Student: A histidine juts from a helix at this site on the target, a CBS domain containing protein from Methylobacter.

The target sequence: MIVADIMTANPVTVNMDTELLVIKDIFDHVYFHHLLVENESDKTIAGVISDCDLLSALSPYIHTASETLRDIETLQKRAHQIMSRQIDTVTPTTDCNIAVQKMLDADISCLPVVGDDKVILGIVTWKDFLIHYLKQQSPKTISALL

The starting 75-residue minibinder: MSELEEILEKMKNATTSGELFYYLLALYRYFFKELGSKKEALEKVIEKHRKYRKNYDSKKDEKIVKELYKAIMNQ

Co-folded model of the target and the binder:
């Protein structure tokens, strides 16, 4: 089984100059936890931002009674200021066991899927593997296990 | 430029799918204030997206519209 069989194709991306206020609004309205960051000129992978990375970068006082102008200014930071730049990737033809091993060895929950020139093609996460595992738990498969 | 025209211009020219999602959500909020209905506001967003989007990509753009629909209707 290869990564292309389970990956999310055409993932949601931002560019390196995207403000954190945009990224926050995206994460507030979606159920996925990672955004891929593109290089502006060629759509190659530049980095990854998790919702945890965002949370760590923003003031905890935003939208509270204690909010100051300095707290709001954390929303004006850019994607490149908080993104992970040293990222492991896989290709669509990578064996899923290799992808799982990479995630375990690096203690990461997300792998960008890239083409030959590092153009973004997809994303694979632990959720993708869990969904695939559940799809293999058919009633007929369970019956065959005695 | 009106608020609507500013949002439309940004949506028209969005260069990443995340930015497209952000400005489609802004359009939704604009129309929801006017119409008071999630369904009617989303229909307006879809109409404006099809009409004004520069470099429409049926795979990427339609995926983002689906993500918007989930975000609005599942809340």
């Amino acid at each position: 089984m290869i990564v292309a069989d389970i990956m999310t194709a055409n993932p949601v991306t931002v560019n390196m100059d995207t403000e954190l206020l945009v990224i926050k609004d995206i994460f507030d309205h979606v159920y996925f936890h990672h955004l891929l960051v593109e290089n502006e000129s060629d759509k190659t992978i530049a980095g990854v931002i998790s919702d945890c990375d965002l949370l760590s970068a923003l003031s905890p006082y935003i939208h509270t009674a204690s909010e100051t102008l300095r707290d709001i200014e954390t929303l004006q930071k850019r994607a490149h200021q908080i993104m992970s730049r040293q990222i492991d990737t896989v290709t669509p033809t990578t064996d899923c066991n290799i992808a799982v091993q990479k995630m375990l060895d690096a203690d990461i929950s997300c792998l960008p899927v890239v083409g030959d020139d590092k153009v973004i093609l997809g994303i694979v996460t632990w959720k993708d593997f869990l969904i695939h595992y559940l799809k293999q738990q058919s009633p007929k498969t369970i019956s065959a296990l005695l | 430029m009106s608020e609507l025209e500013e949002i439309l211009e940004k949506m028209k020219n969005a260069t990443t799918s995340g930015e497209l999602f952000y400005y489609l959500l802004a359009l939704y909020r604009y129309f929801f204030k006017e119409l008071g209905s999630k369904k009617e506001a989303l229909e307006k967003v879809i109409e404006k997206h099809r009409k004004y989007r520069k470099n429409y990509d049926s795979k990427k753009d339609e995926k983002i519209v689906k993500e918007l629909y989930k975000a609005i209707m599942n809340q």

How do they meet?

Tutor: The binder's helix 2 lies against that histidine, H29, and its beginning hydrogen-bonds to a target strand at T13. Binder helix 4 reaches the neighboring target loops. All structures and binding effects here are computed, and none has been tested experimentally.

Student: Binder F21 packs against target I26, H29 and V30. What is expected of F21W?

Tutor: Binding is likely much impaired relative to the starting design, our parent sequence for now. No reliable binding mode emerges, perhaps because tryptophan's larger ring crowds the target helix.

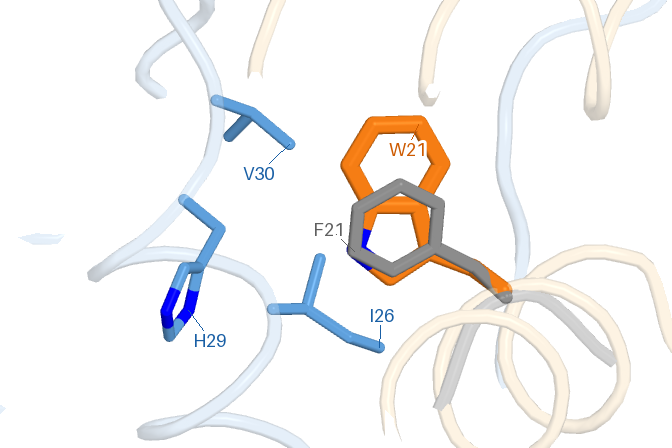
F21W is shown with the old side chain gray, the new one orange and target I26, H29 and V30 blue. Here and below, any dashes link polar atoms that lie close in one sampled model; the description keeps to bonds found in a majority of the models.

Student: Binder S17, at the start of helix 2, hydrogen-bonds to the target's T13 backbone. Should S17V go into affinity maturation?

Tutor: No, it is predicted to undermine binding severely. The binder's placement becomes uncertain, plausibly because valine has no hydroxyl to offer that backbone.

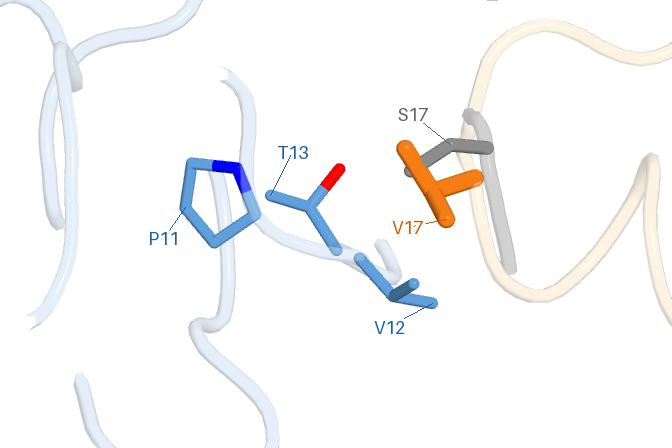
S17V is overlaid on the parent pose beside target P11, V12 and T13.

Student: In the binder's loop, T16 bonds to the target's T13 backbone and rests against V14, N15 and E38. In helix 4, K60 touches target N10, and A71 touches H29. How would you categorise T16M/K60R/A71F?

Tutor: As strongly affinity-reducing in the predictions, with no convincing complex. Losing the compact, polar threonine could matter, but the edits' effects cannot be separated.

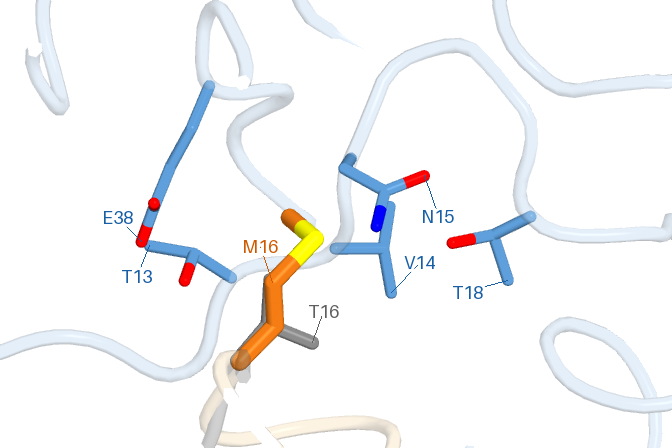
T16M is overlaid on the parent pose near target T13, V14, N15 and E38.

Student: T16F/F21Y/R29F changes that threonine, the phenylalanine against the target helix, and binder R29, which salt-bridges to target D25 and hydrogen-bonds to H29. What is the outlook?

Tutor: Predicted binding falls far below the parent sequence's, and no dependable pose remains. Aromatic rings may sacrifice polar contacts while adding bulk, though no single edit can be blamed.

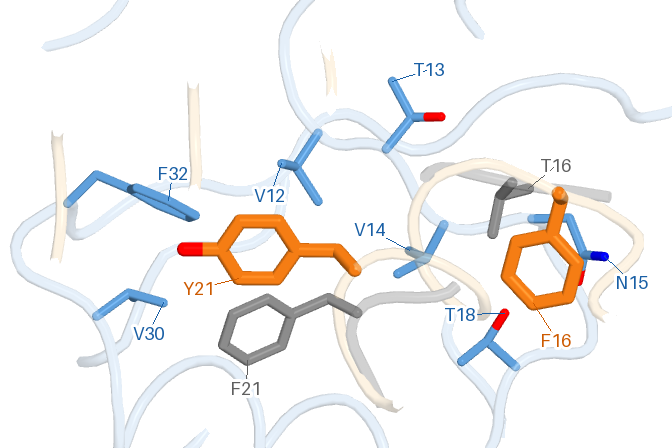
T16F and F21Y appear with target residues including T13, V14, V30 and F32.

Student: Binder Y22, in helix 2, lies against target V22 and D25. Is Y22M worth taking forward?

Tutor: No, modelled binding drops sharply, without a settled interface. Flexible methionine may be a poor substitute for a broad, flat ring on this helix surface.

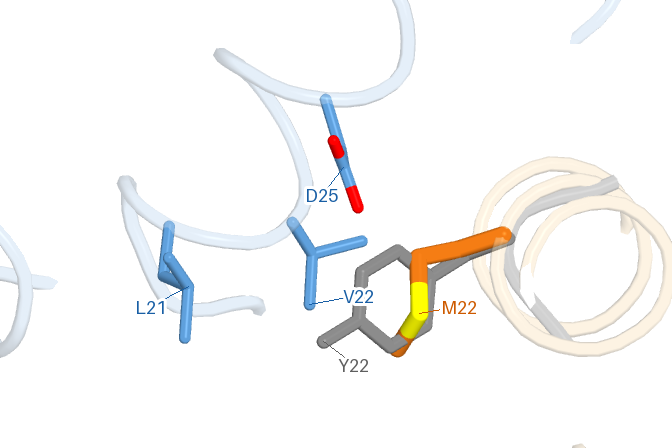
Y22M faces target L21, V22 and D25.

Student: Back to binder S17 and its bond to the target's T13 backbone. Which category fits S17T?

Tutor: Affinity-enhancing, by prediction, so it joins the parent sequence. T17 hydrogen-bonds to the backbones of both target P11 and T13. Threonine resembles valine in shape but keeps the hydroxyl, which its methyl may help orient.

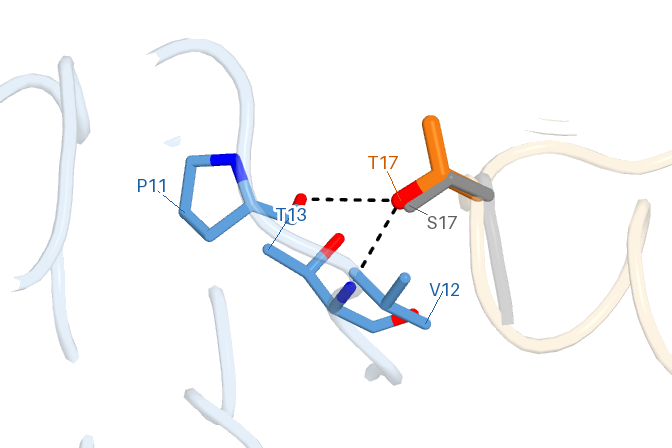
S17T sits beside target P11, V12 and T13.

Student: Binder G18 shares a backbone-to-backbone hydrogen bond with target T13. How does G18E compare?

Tutor: Binding is expected to be greatly impaired, with no clear docking position. Glycine probably allows a close approach that leaves little room for a charged side chain.

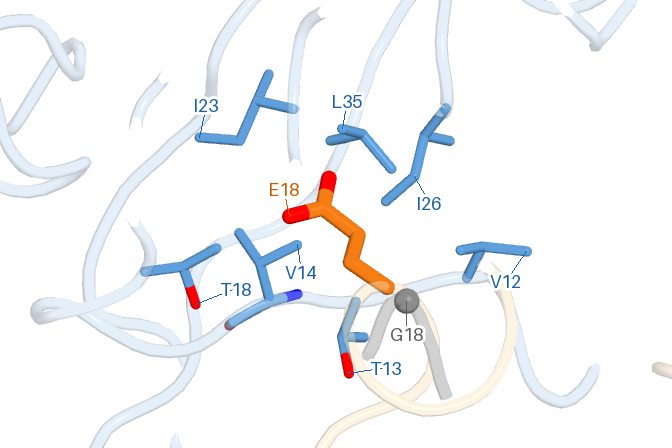
G18E is overlaid on the parent pose among target residues including V12, T13, V14 and I26.

Student: Binder K70, in helix 4, leans on target Y31. Should K70A be included?

Tutor: It is optional, since predicted binding is about the same, and the parent sequence keeps K70. Alanine makes no lasting target contact, suggesting that the lysine's packing contributes little.

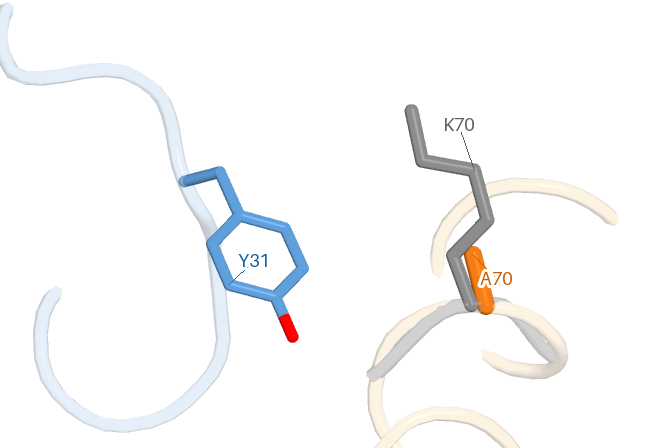
K70A appears with target Y31.

Student: Binder R29 pairs with target D25 and bonds to H29. How is R29E classed?

Tutor: As heavily affinity-reducing in the models, which find no trustworthy arrangement. Glutamate cannot keep the salt bridge and probably repels the aspartate.

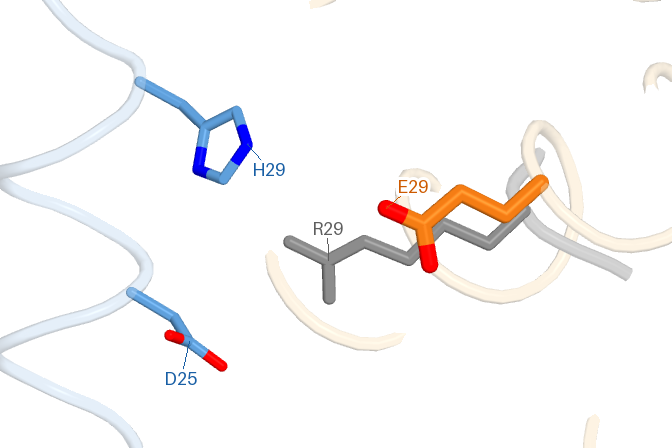
R29E is shown with target D25 and H29.

Student: What about Y22Q, replacing the binder's ring over target V22 and D25?

Tutor: Expected binding is far weaker than the parent sequence's, and the pose is unresolved. Neither polar glutamine nor nonpolar methionine stands in for tyrosine, which points to the ring's shape.

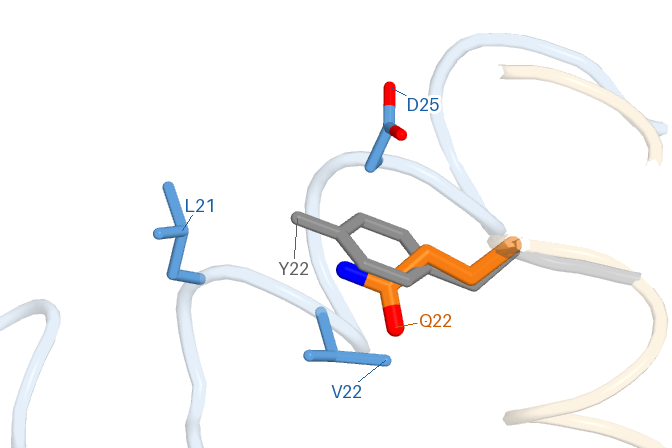
Y22Q lies near target L21, V22 and D25.

Student: In binder helix 2, T17 bonds to the target's P11 and T13 backbones, E19 bonds to target N15 and T18, and L25 rests on H29. Should T17R/E19Q/L25M advance?

Tutor: No, it is predicted to weaken binding greatly, leaving no well-defined complex. Arginine may be too long for threonine's backbone contacts, although the other edits could contribute.

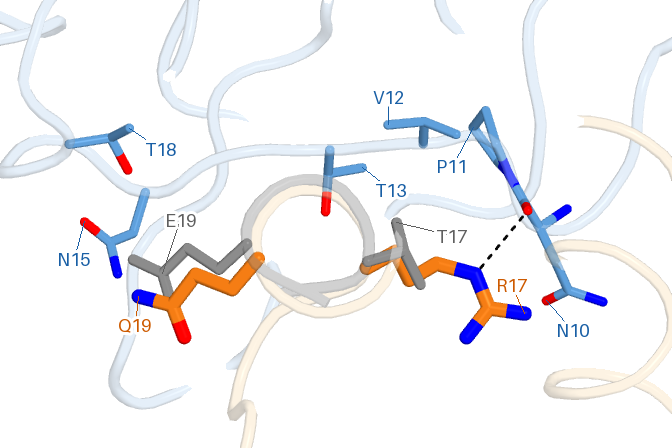
T17R and E19Q appear with target residues including P11, T13, N15 and T18.

Student: T17L/R29Q/K60S replaces that same threonine, the arginine paired with target D25, and the lysine against target N10. Where does it fall?

Tutor: It is computed to be strongly affinity-reducing, with no secure placement. Losing both the hydroxyl and the salt bridge is a plausible cause, but their shares are unknown.

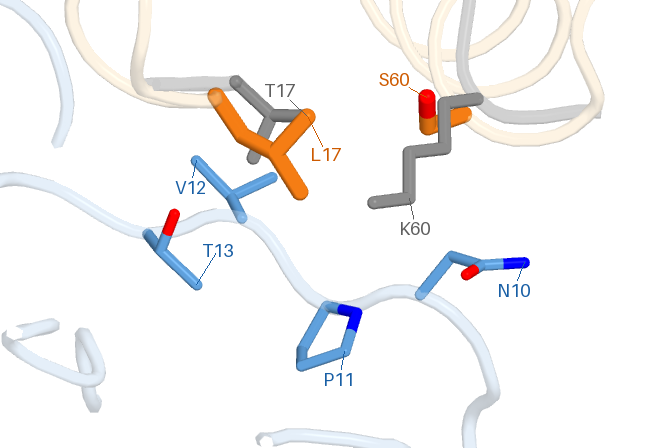
T17L and K60S are overlaid on the parent pose near target N10, P11, V12 and T13.

Student: Binder L25 and K60 contact target H29 and N10 respectively, while E67 in helix 4 grazes target F32. What is expected of L25Q/K60R/E67Q?

Tutor: Binding is likely much impaired, and the models settle on no interface. Glutamine may cover the histidine less well than leucine, but this variant does not isolate that edit.

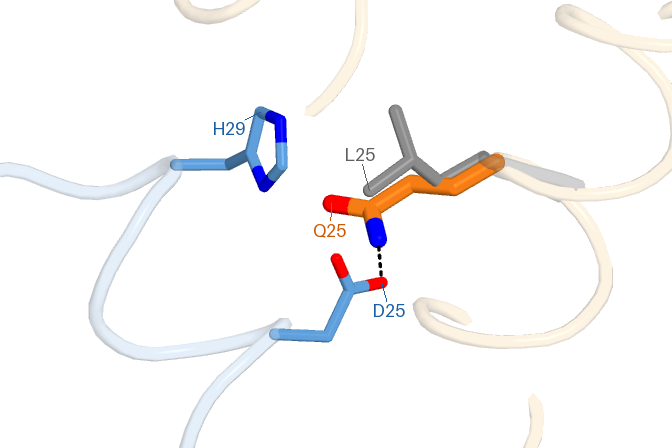
L25Q sits near target D25 and H29.

Student: T17P/F21Y/L25P alters the binder's backbone-binding threonine and the phenylalanine and leucine against target H29. Does it belong in affinity maturation?

Tutor: No, predicted binding suffers badly, without a credible pose. Proline removes the hydroxyl at 17 and may distort helix 2 at 25, while tyrosine's part is unclear.

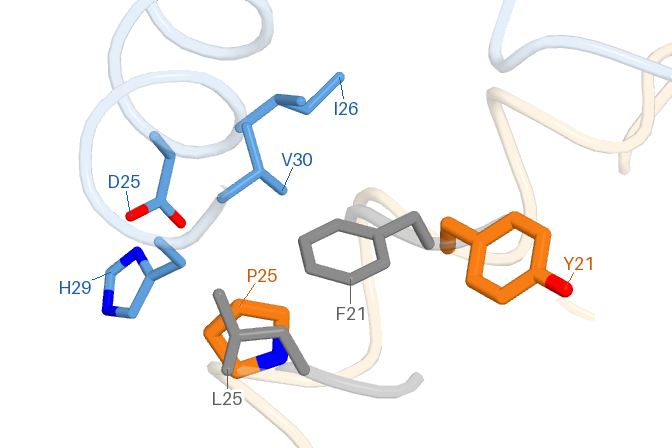
F21Y and L25P are overlaid on the parent pose beside target D25, I26, H29 and V30.

Student: In the parent sequence, K63 in helix 4 packs against target N10. How would you class K63N?

Tutor: As strongly affinity-enhancing in the predictions, so it is carried forward with S17T. Asparagine only brushes N10, so the contacts do not explain a gain this large.

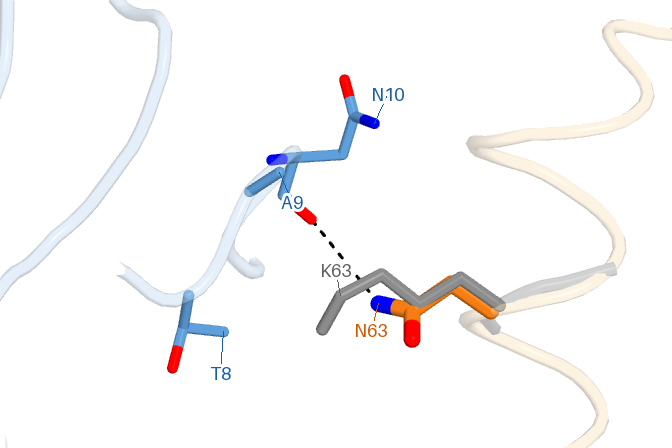
K63N appears beside target T8, A9 and N10.

Student: Binder F21 still lies against target I26, H29 and V30. In helix 4, K59 skims target N10 and K66 has no regular partner. How does F21L/K59E/K66R compare?

Tutor: Binding is predicted to improve over the parent sequence, and all these edits are kept. L21 lightly touches I26 and V30, E59 still skims N10, and R66 makes no lasting contact. Binder E67 now packs against target F32. The smaller leucine might let the helices settle differently, but the credit belongs to the combination.

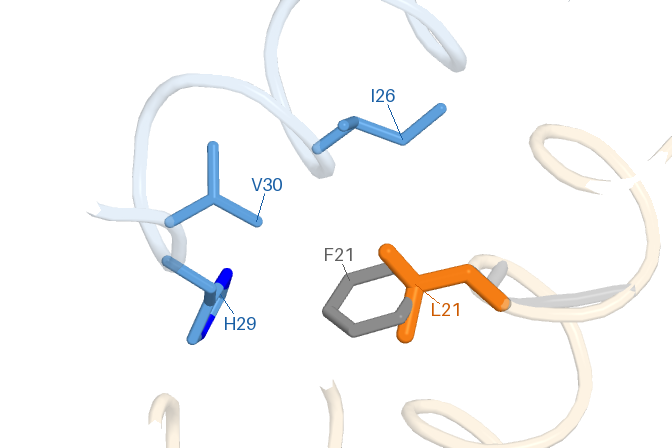
F21L is shown with target I26, H29 and V30.

Student: Which design comes out best overall?

Tutor: S17T/F21L/K59E/K63N/K66R, which is predicted to bind far better than the start and has a confidently modelled interface.

Its sequence: MSELEEILEKMKNATTTGELLYYLLALYRYFFKELGSKKEALEKVIEKHRKYRKNYDSEKDENIVRELYKAIMNQ

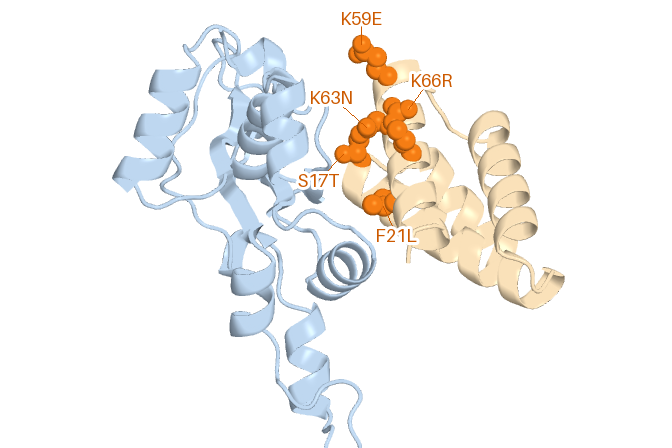
The whole final complex shows the target in pale blue and the binder in pale orange, with side chains that differ from the start as orange spheres.

Student: So what does this target want from a binder?

Tutor: The predictions favor a close fit to the target backbone around P11 and T13, with threonines at binder positions 16 and 17 and glycine at 18. Along the target helix, they favor an aromatic binder Y22 over L21, V22 and D25, and a positive binder R29 paired with D25. Nonpolar binder L25 and A71 cover H29, though neither is varied alone.

At binder position 63 they favor asparagine, which hydrogen-bonds to the target's N10 backbone in the final complex. Leucine is accommodated at 21 alongside E59 and R66, and the lysine at 70 seems dispensable. They argue against enlarging binder positions 18 or 21, removing the hydroxyl at 17 or the ring at 22, and reversing the charge at 29.